# Tuning a nanobody against a YdaS family helix-turn-helix protein

The starting design is a 119-residue nanobody that grips both ends of its target, a YdaS family helix-turn-helix protein from Gammaproteobacteria. Every structure here is a prediction, and every change in binding comes from a model's assessment of the interface, with nothing measured.

Target sequence: PMDTLHPDSLVIERLGGPVKLARRLGISNRQRVQNWKARGIPADVLLANPWLRRKVMQARAEAERAGQEMVNAA

Starting nanobody: QVQLVESGGGLVQAGGSLRLSCGASGTTSSIFIMGWYRQASGKQRELVASIGFGDRTHYADSVKGRFTISRDNAKNTVYLQMNSLKPEDTAVYYCKALAFENLEFVDYWGQGTQVTVSS

The two are predicted to dock like this:
Amino acid sequence: PMDTLHPDSLVIERLGGPVKLARRLGISNRQRVQNWKARGIPADVLLANPWLRRKVMQARAEAERAGQEMVNAA
Amino acid sequence: QVQLVESGGGLVQAGGSLRLSCGASGTTSSIFIMGWYRQASGKQRELVASIGFGDRTHYADSVKGRFTISRDNAKNTVYLQMNSLKPEDTAVYYCKALAFENLEFVDYWGQGTQVTVSS
Repeated sequence: PMDTLHPDSLVIERLGGPVKLARRLGISNRQRVQNWKARGIPADVLLANPWLRRKVMQARAEAERAGQEMVNAA
Repeated sequence: QVQLVESGGGLVQAGGSLRLSCGASGTTSSIFIMGWYRQASGKQRELVASIGFGDRTHYADSVKGRFTISRDNAKNTVYLQMNSLKPEDTAVYYCKALAFENLEFVDYWGQGTQVTVSS
């Protein structure tokens, strides 16, 4: 089924996908990380991993600009 | 890759309603935002409505209060409910998906469906 991607999916894919990110974060349940593509990366994970939080903040800003460009480019 | 197919266009009298559908297929898990655009003869294509994550929506001022975008994720379909139609709404309506694929944003467009509103 179609779910619209959460902006955090940009980071997940840029880091090599859910399996690779799960491994880097030490998370054995890779489906949990896959689910973040629709739900976003949980706040507790971002607080525990400042390097990830910085990337996520940049990606969220990028996604906002892409959405705004869709509106403006009409 | 994503394929988009619009349906539901047609001829309707002013004041009437139509519901457009946009069915998505292919790598639909890559879709970031979907929306509807329209292009009247001799005019620039314009955004009508969009829907993104969390069902966040945006509408052009000219359609606010009359048009509603929605989606059914189980059916991979986005809808545009158009009420209180005016002759000025006459246009080809296009479905667009903004996808994130291969670390890039990629646009996909449907073929368009004609909406004609008679006075």

Residues are numbered sequentially along each chain, without an antibody numbering scheme. The nanobody's CDR1 and framework residues Arg71, Asn73 and Asn76 hold the target's N-terminal tail. CDR3 lies across the helices bearing the target's Leu10 and Ala66, while framework Tyr37 and Leu47 meet its Met70 and Val71. Each step makes substitutions in the current lead, the best nanobody so far.

1. Phe100→Tyr adds a hydroxyl to a CDR3 ring that rests on the target's Leu10. The substitution is predicted to be neutral and is not kept. Tyrosine preserves the contact and hydrogen-bonds to the target's Arg14, but an exposed bond may gain little over one with water.

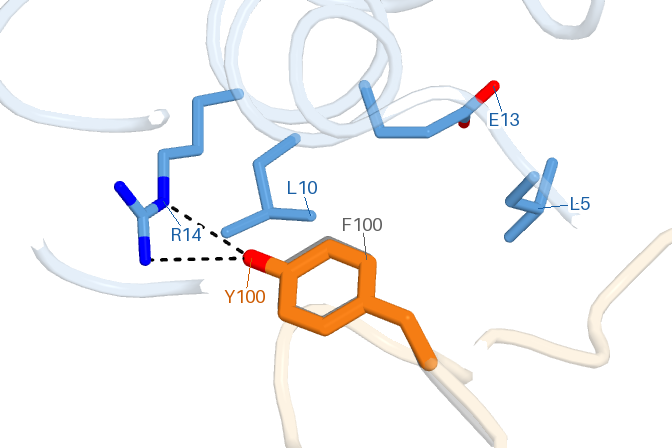
Phe100→Tyr near the target's Leu10 and Arg14, with the old side chain gray, the new one orange and the target blue. In every panel, a dashed line is a polar contact in that particular model; some don't hold up in repeat predictions, and the text doesn't count them.

2. Phe105→Tyr alters another CDR3 ring, which lies against the target's Leu10, Glu62 and Ala66. Predicted affinity is lower. The model cannot place this variant reliably, perhaps because the site has no room or partner for a hydroxyl.

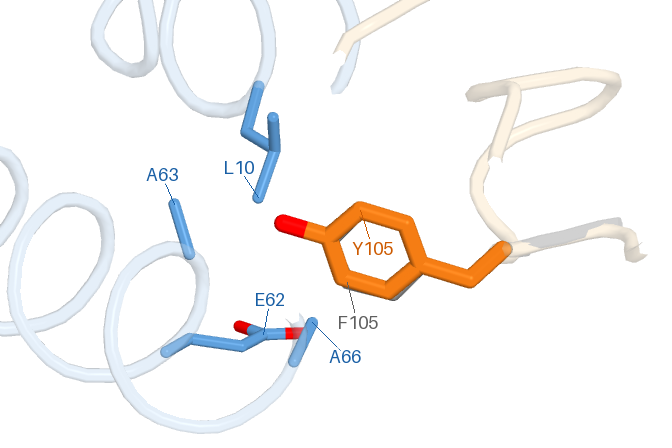
Phe105→Tyr with the target's Leu10, Glu62, Ala63 and Ala66.

3. Phe53→Glu puts an acid in CDR2, where the ring touches the target's His6 and Pro7. The variant is expected to be a much weaker binder, and its position is uncertain. A carboxylate may be costly to shield from water here.

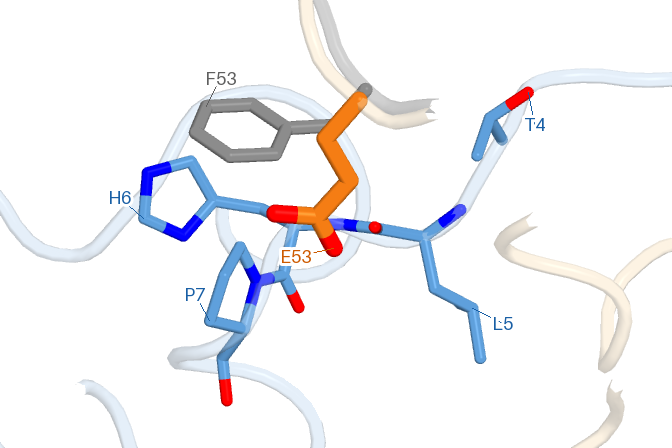
Phe53→Glu laid onto the earlier pose, beside the target's His6 and Pro7.

4. Phe105→Ile trades the ring between the target's Leu10 and Ala66 for a branched side chain. It is predicted to bind more weakly. No dependable pose emerges, but the result suggests that hydrophobicity alone is not enough.

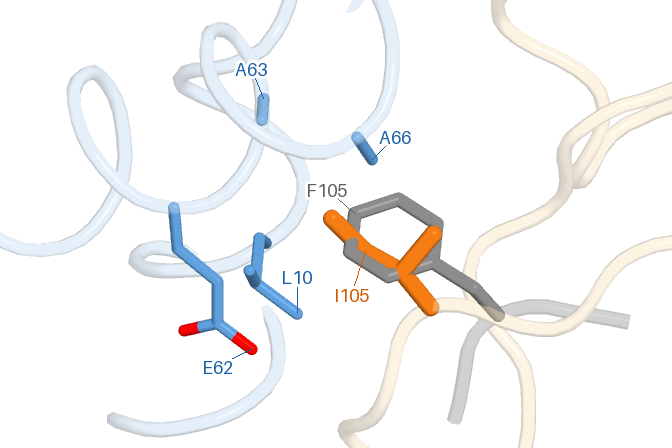
Phe105→Ile among the target's Leu10, Glu62 and Ala66.

5. Phe32→Met/Met34→Ile/Phe100→Tyr changes two CDR1 residues and one in CDR3. On the target, Phe32 touches Leu5, Pro7 and Ala63, Met34 touches Met2, and Phe100 touches Leu10. Predicted affinity is higher, and all three are carried into the new lead. Met32 exchanges the Ala63 contact for Leu10, Ile34 only grazes the target's Met70, and Tyr100 again bonds to Arg14. The gain cannot be assigned to any one substitution.

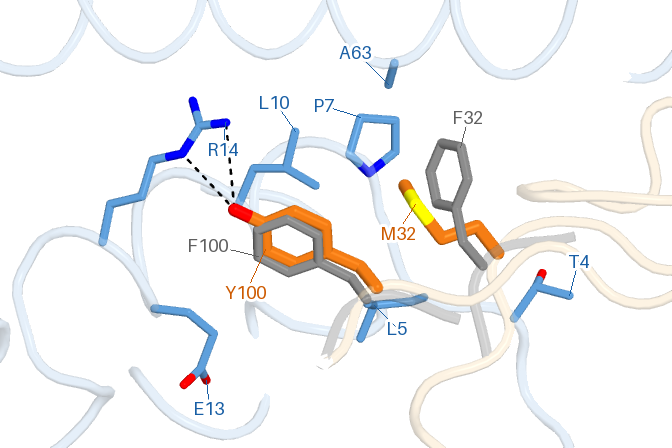
Phe32→Met and Phe100→Tyr with the target's Leu5, Pro7, Leu10, Arg14 and Ala63.

6. Thr28→Ile/Leu98→Gly/Phe105→Tyr involves a threonine brushing the target's Pro1 and Met2, a leucine on its Ala66, and the ring beside its Leu10. By the model, this variant is far less likely to bind, and it has no trustworthy pose. Tyr105 was already unfavorable alone, and glycine may compound that by removing a contact and loosening CDR3.

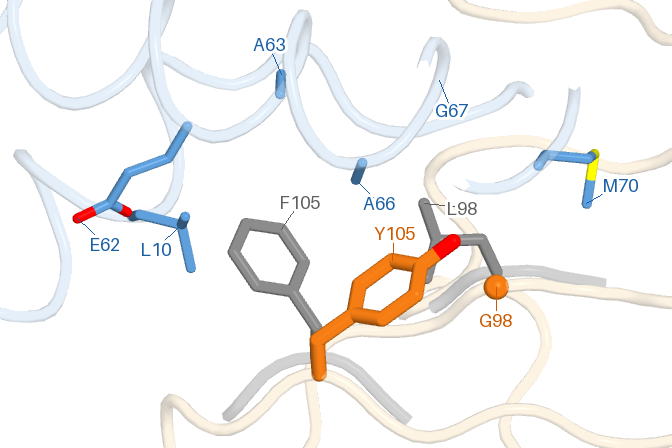
Leu98→Gly and Phe105→Tyr around the target's Leu10, Glu62 and Ala66.

7. Tyr100→Leu replaces the residue that covers the target's Leu10 and bonds to its Arg14. This is predicted to be strongly deleterious, leaving the arrangement unresolved. Since phenylalanine and tyrosine fared alike, the missing ring probably matters more than the missing hydrogen bond.

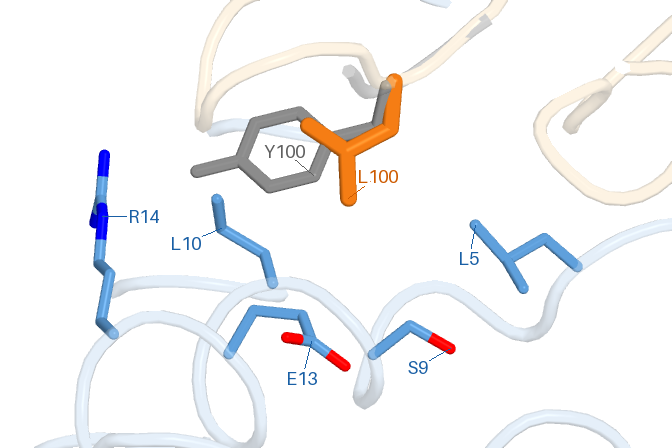
Tyr100→Leu near the target's Leu10 and Arg14.

8. Ile31→Leu reshapes a CDR1 residue that touches the target's Met2 and forms a backbone hydrogen bond with its Leu5. Predicted affinity is essentially unchanged, so Ile31 stays. Both interactions survive, and the nanobody's Ile34 now reaches Met2. Either isomer seems to fit.

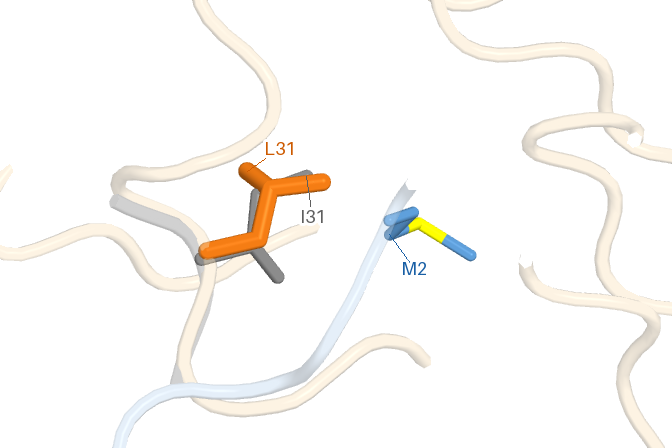
Ile31→Leu beside the target's Met2.

9. Met32→Phe restores the original residue where methionine meets the target's Leu5, Pro7 and Leu10. The change is predicted to be neutral, and Met32 remains. The ring swaps Leu10 for the target's Ala63, while the nanobody's Lys96 and Phe105 lose touch with its Met70 and Glu62, respectively. This hints that the gain in step 5 involves Ile34, alone or in combination.

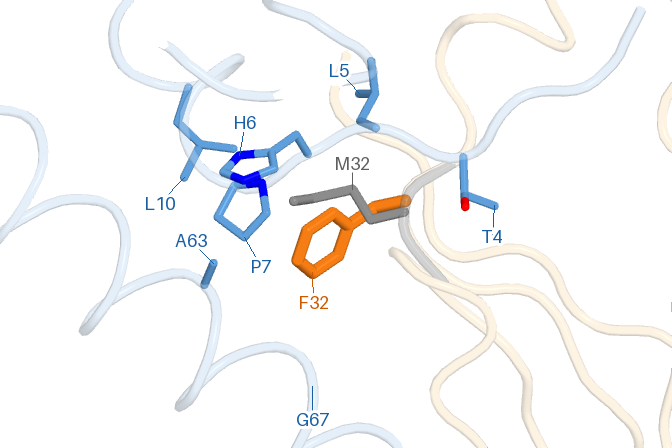
Met32→Phe with the target's Leu5, Pro7, Leu10 and Ala63.

10. Phe105→Leu offers a different aliphatic shape to the target's Leu10, Glu62 and Ala66. The variant is predicted to bind far more weakly and cannot be positioned with confidence. As with isoleucine, a side chain lacking phenylalanine's flat face may fill the space poorly.

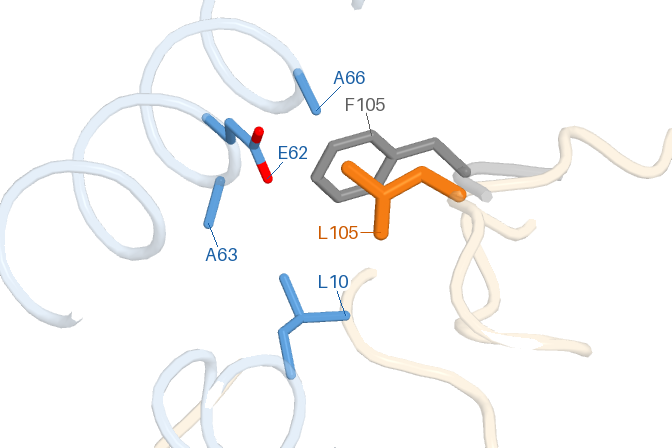
Phe105→Leu among the target's Leu10, Glu62 and Ala66.

11. Leu98→Ala shortens the CDR3 side chain resting on the target's Ala66. Predicted affinity is much lower, with no settled binding mode. Leucine probably supplies the reach needed to meet so small a partner, and it may also brace its own loop.

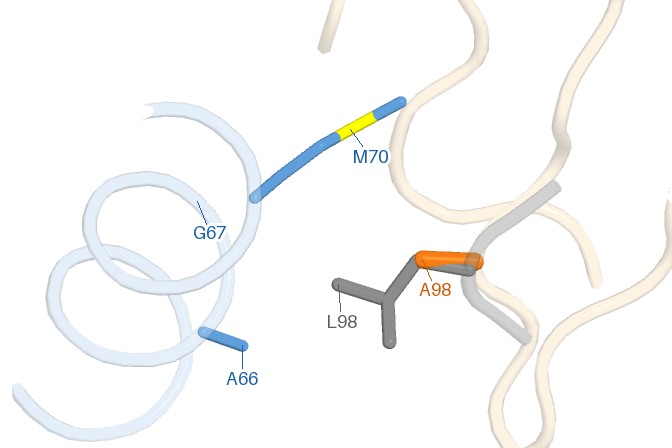
Leu98→Ala near the target's Ala66, Gly67 and Met70.

12. Met32→Ser places a small polar residue where methionine contacts the target's Leu5, Pro7 and Leu10. It is expected to be a far weaker binder. The pose is doubtful, but the tolerance of both methionine and phenylalanine suggests that this patch needs nonpolar bulk.

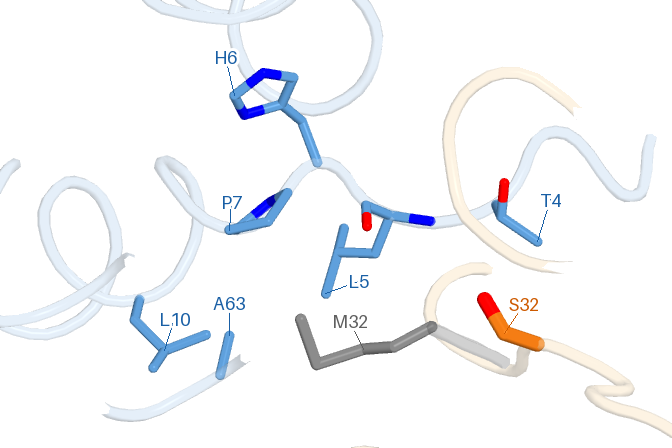
Met32→Ser laid onto the earlier pose, beside the target's Leu5, Pro7 and Leu10.

13. Glu104→Arg reverses the charge of a CDR3 residue with no consistent target contact. The substitution is predicted to be beneficial and joins the lead. Arginine finds no regular partner either, so the contacts do not explain the gain.

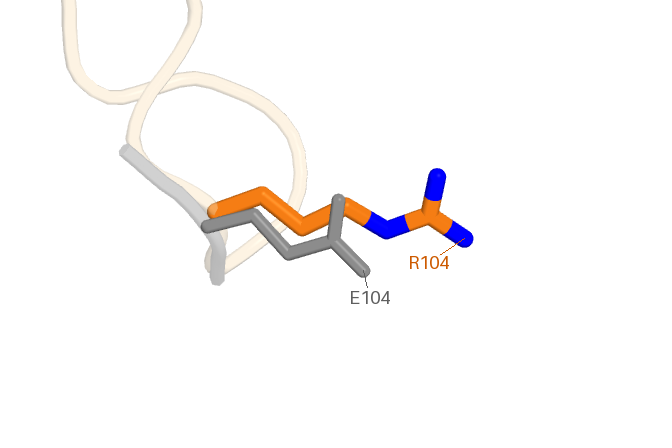
Glu104→Arg, with no target residue close enough to draw.

14. Ser30→Leu/Ile31→Lys/Gly52→Asn spans CDR1 and CDR2. Ser30 skims the target's Leu5, Ile31 bonds to that residue's backbone, and Gly52 lightly touches its Thr4. The variant is less likely to bind, by the model. The nanobody shifts, leaving Leu30 and Lys31 without lasting contacts and Asn52 just reaching the target's Gly67. New contacts form with the target's Met70 and Leu10, but others with Met2 and Val71 disappear, as does Tyr37's bond to Met70. A looser hold on the tail may be responsible, though no single substitution can be blamed.

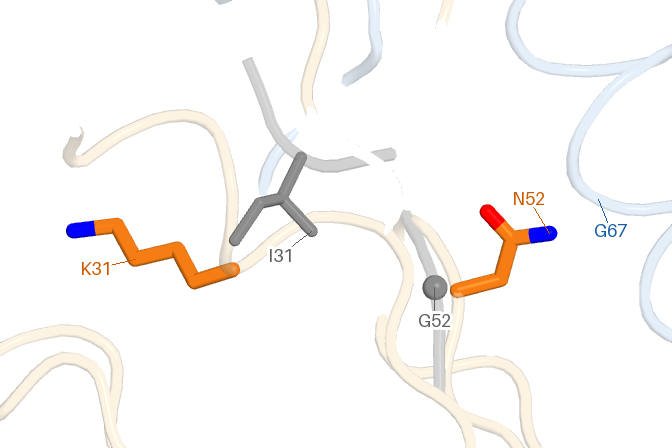
Ile31→Lys and Gly52→Asn with the target's Gly67, the old binder laid onto the new pose.

15. Phe53→Asn puts a small amide in place of the ring on the target's His6 and Pro7. This variant is predicted to bind much more tightly and becomes the lead. Asn53 hydrogen-bonds to the backbone of the target's Thr4 and Ala38 while touching Leu5 and His6. Elsewhere, the nanobody's Ser50 replaces Tyr37 in bonding to the target's Met70 backbone, Leu47 meets Met70, and Lys96 forms a salt bridge with the target's Glu69. A short, neutral amide can both donate and accept hydrogen bonds, which may explain why it suits a site that glutamate does not.

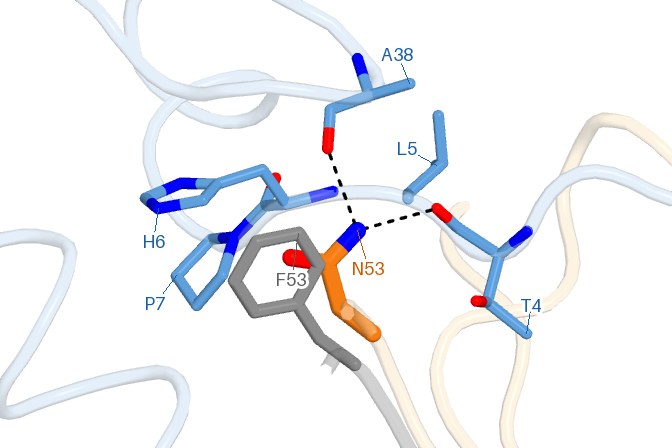
Phe53→Asn with the target's Thr4, Leu5, His6, Pro7 and Ala38.

16. Gly35→Glu/Leu98→Tyr/Phe105→Trp enlarges three residues. On the target, Gly35 grazes Met70, Leu98 touches Ala66, and Phe105 meets Leu10, Glu62, Ala63 and Ala66. The combination is predicted to be highly deleterious, and the model finds no convincing placement. Crowding or a buried charge could be the cause, but the effects cannot be separated.

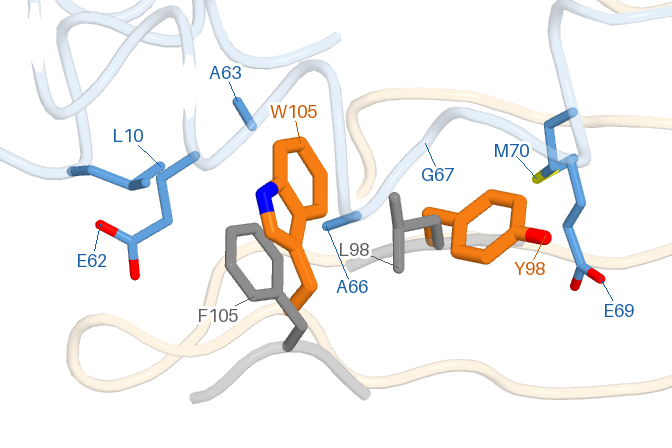
Leu98→Tyr and Phe105→Trp laid onto the earlier pose, near the target's Leu10, Ala66 and Met70.

The best design comes from step 15 and carries Phe32→Met/Met34→Ile/Phe53→Asn/Phe100→Tyr/Glu104→Arg. Its interface is modelled with confidence, and it is expected to be a much stronger binder than the starting nanobody.

Final nanobody: QVQLVESGGGLVQAGGSLRLSCGASGTTSSIMIIGWYRQASGKQRELVASIGNGDRTHYADSVKGRFTISRDNAKNTVYLQMNSLKPEDTAVYYCKALAYENLRFVDYWGQGTQVTVSS

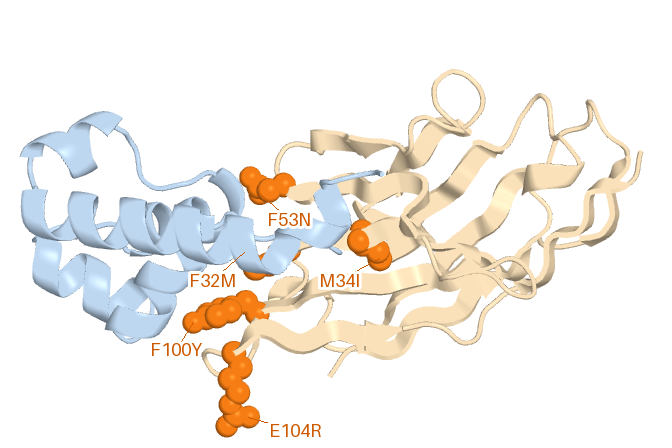
The final complex, with the target pale blue, the nanobody pale orange and the substituted side chains as orange spheres.

## What this target wants

The predictions favor nonpolar cover for the target's Leu5, Leu10 and Ala66. On the nanobody, that means methionine or phenylalanine at 32, leucine at 98, an aromatic ring at 100 and phenylalanine specifically at 105.

Along the target's tail, they favor backbone hydrogen bonds, above all from the nanobody's Asn53, alongside those from Asn73, Asn76 and isoleucine or leucine at 31. At the other end, the best model surrounds the target's Met70 with Ile33, Tyr37, Leu47 and Ser50, and pairs its Glu69 with Lys96, though none of these nanobody residues was varied. Ile34 and Arg104 are worth keeping, although their roles are unclear.

The predictions argue against shrinking the side chains at 32 or 98, exchanging the rings at 100 or 105 for aliphatic residues, adding a hydroxyl at 105, and placing glutamate at 53.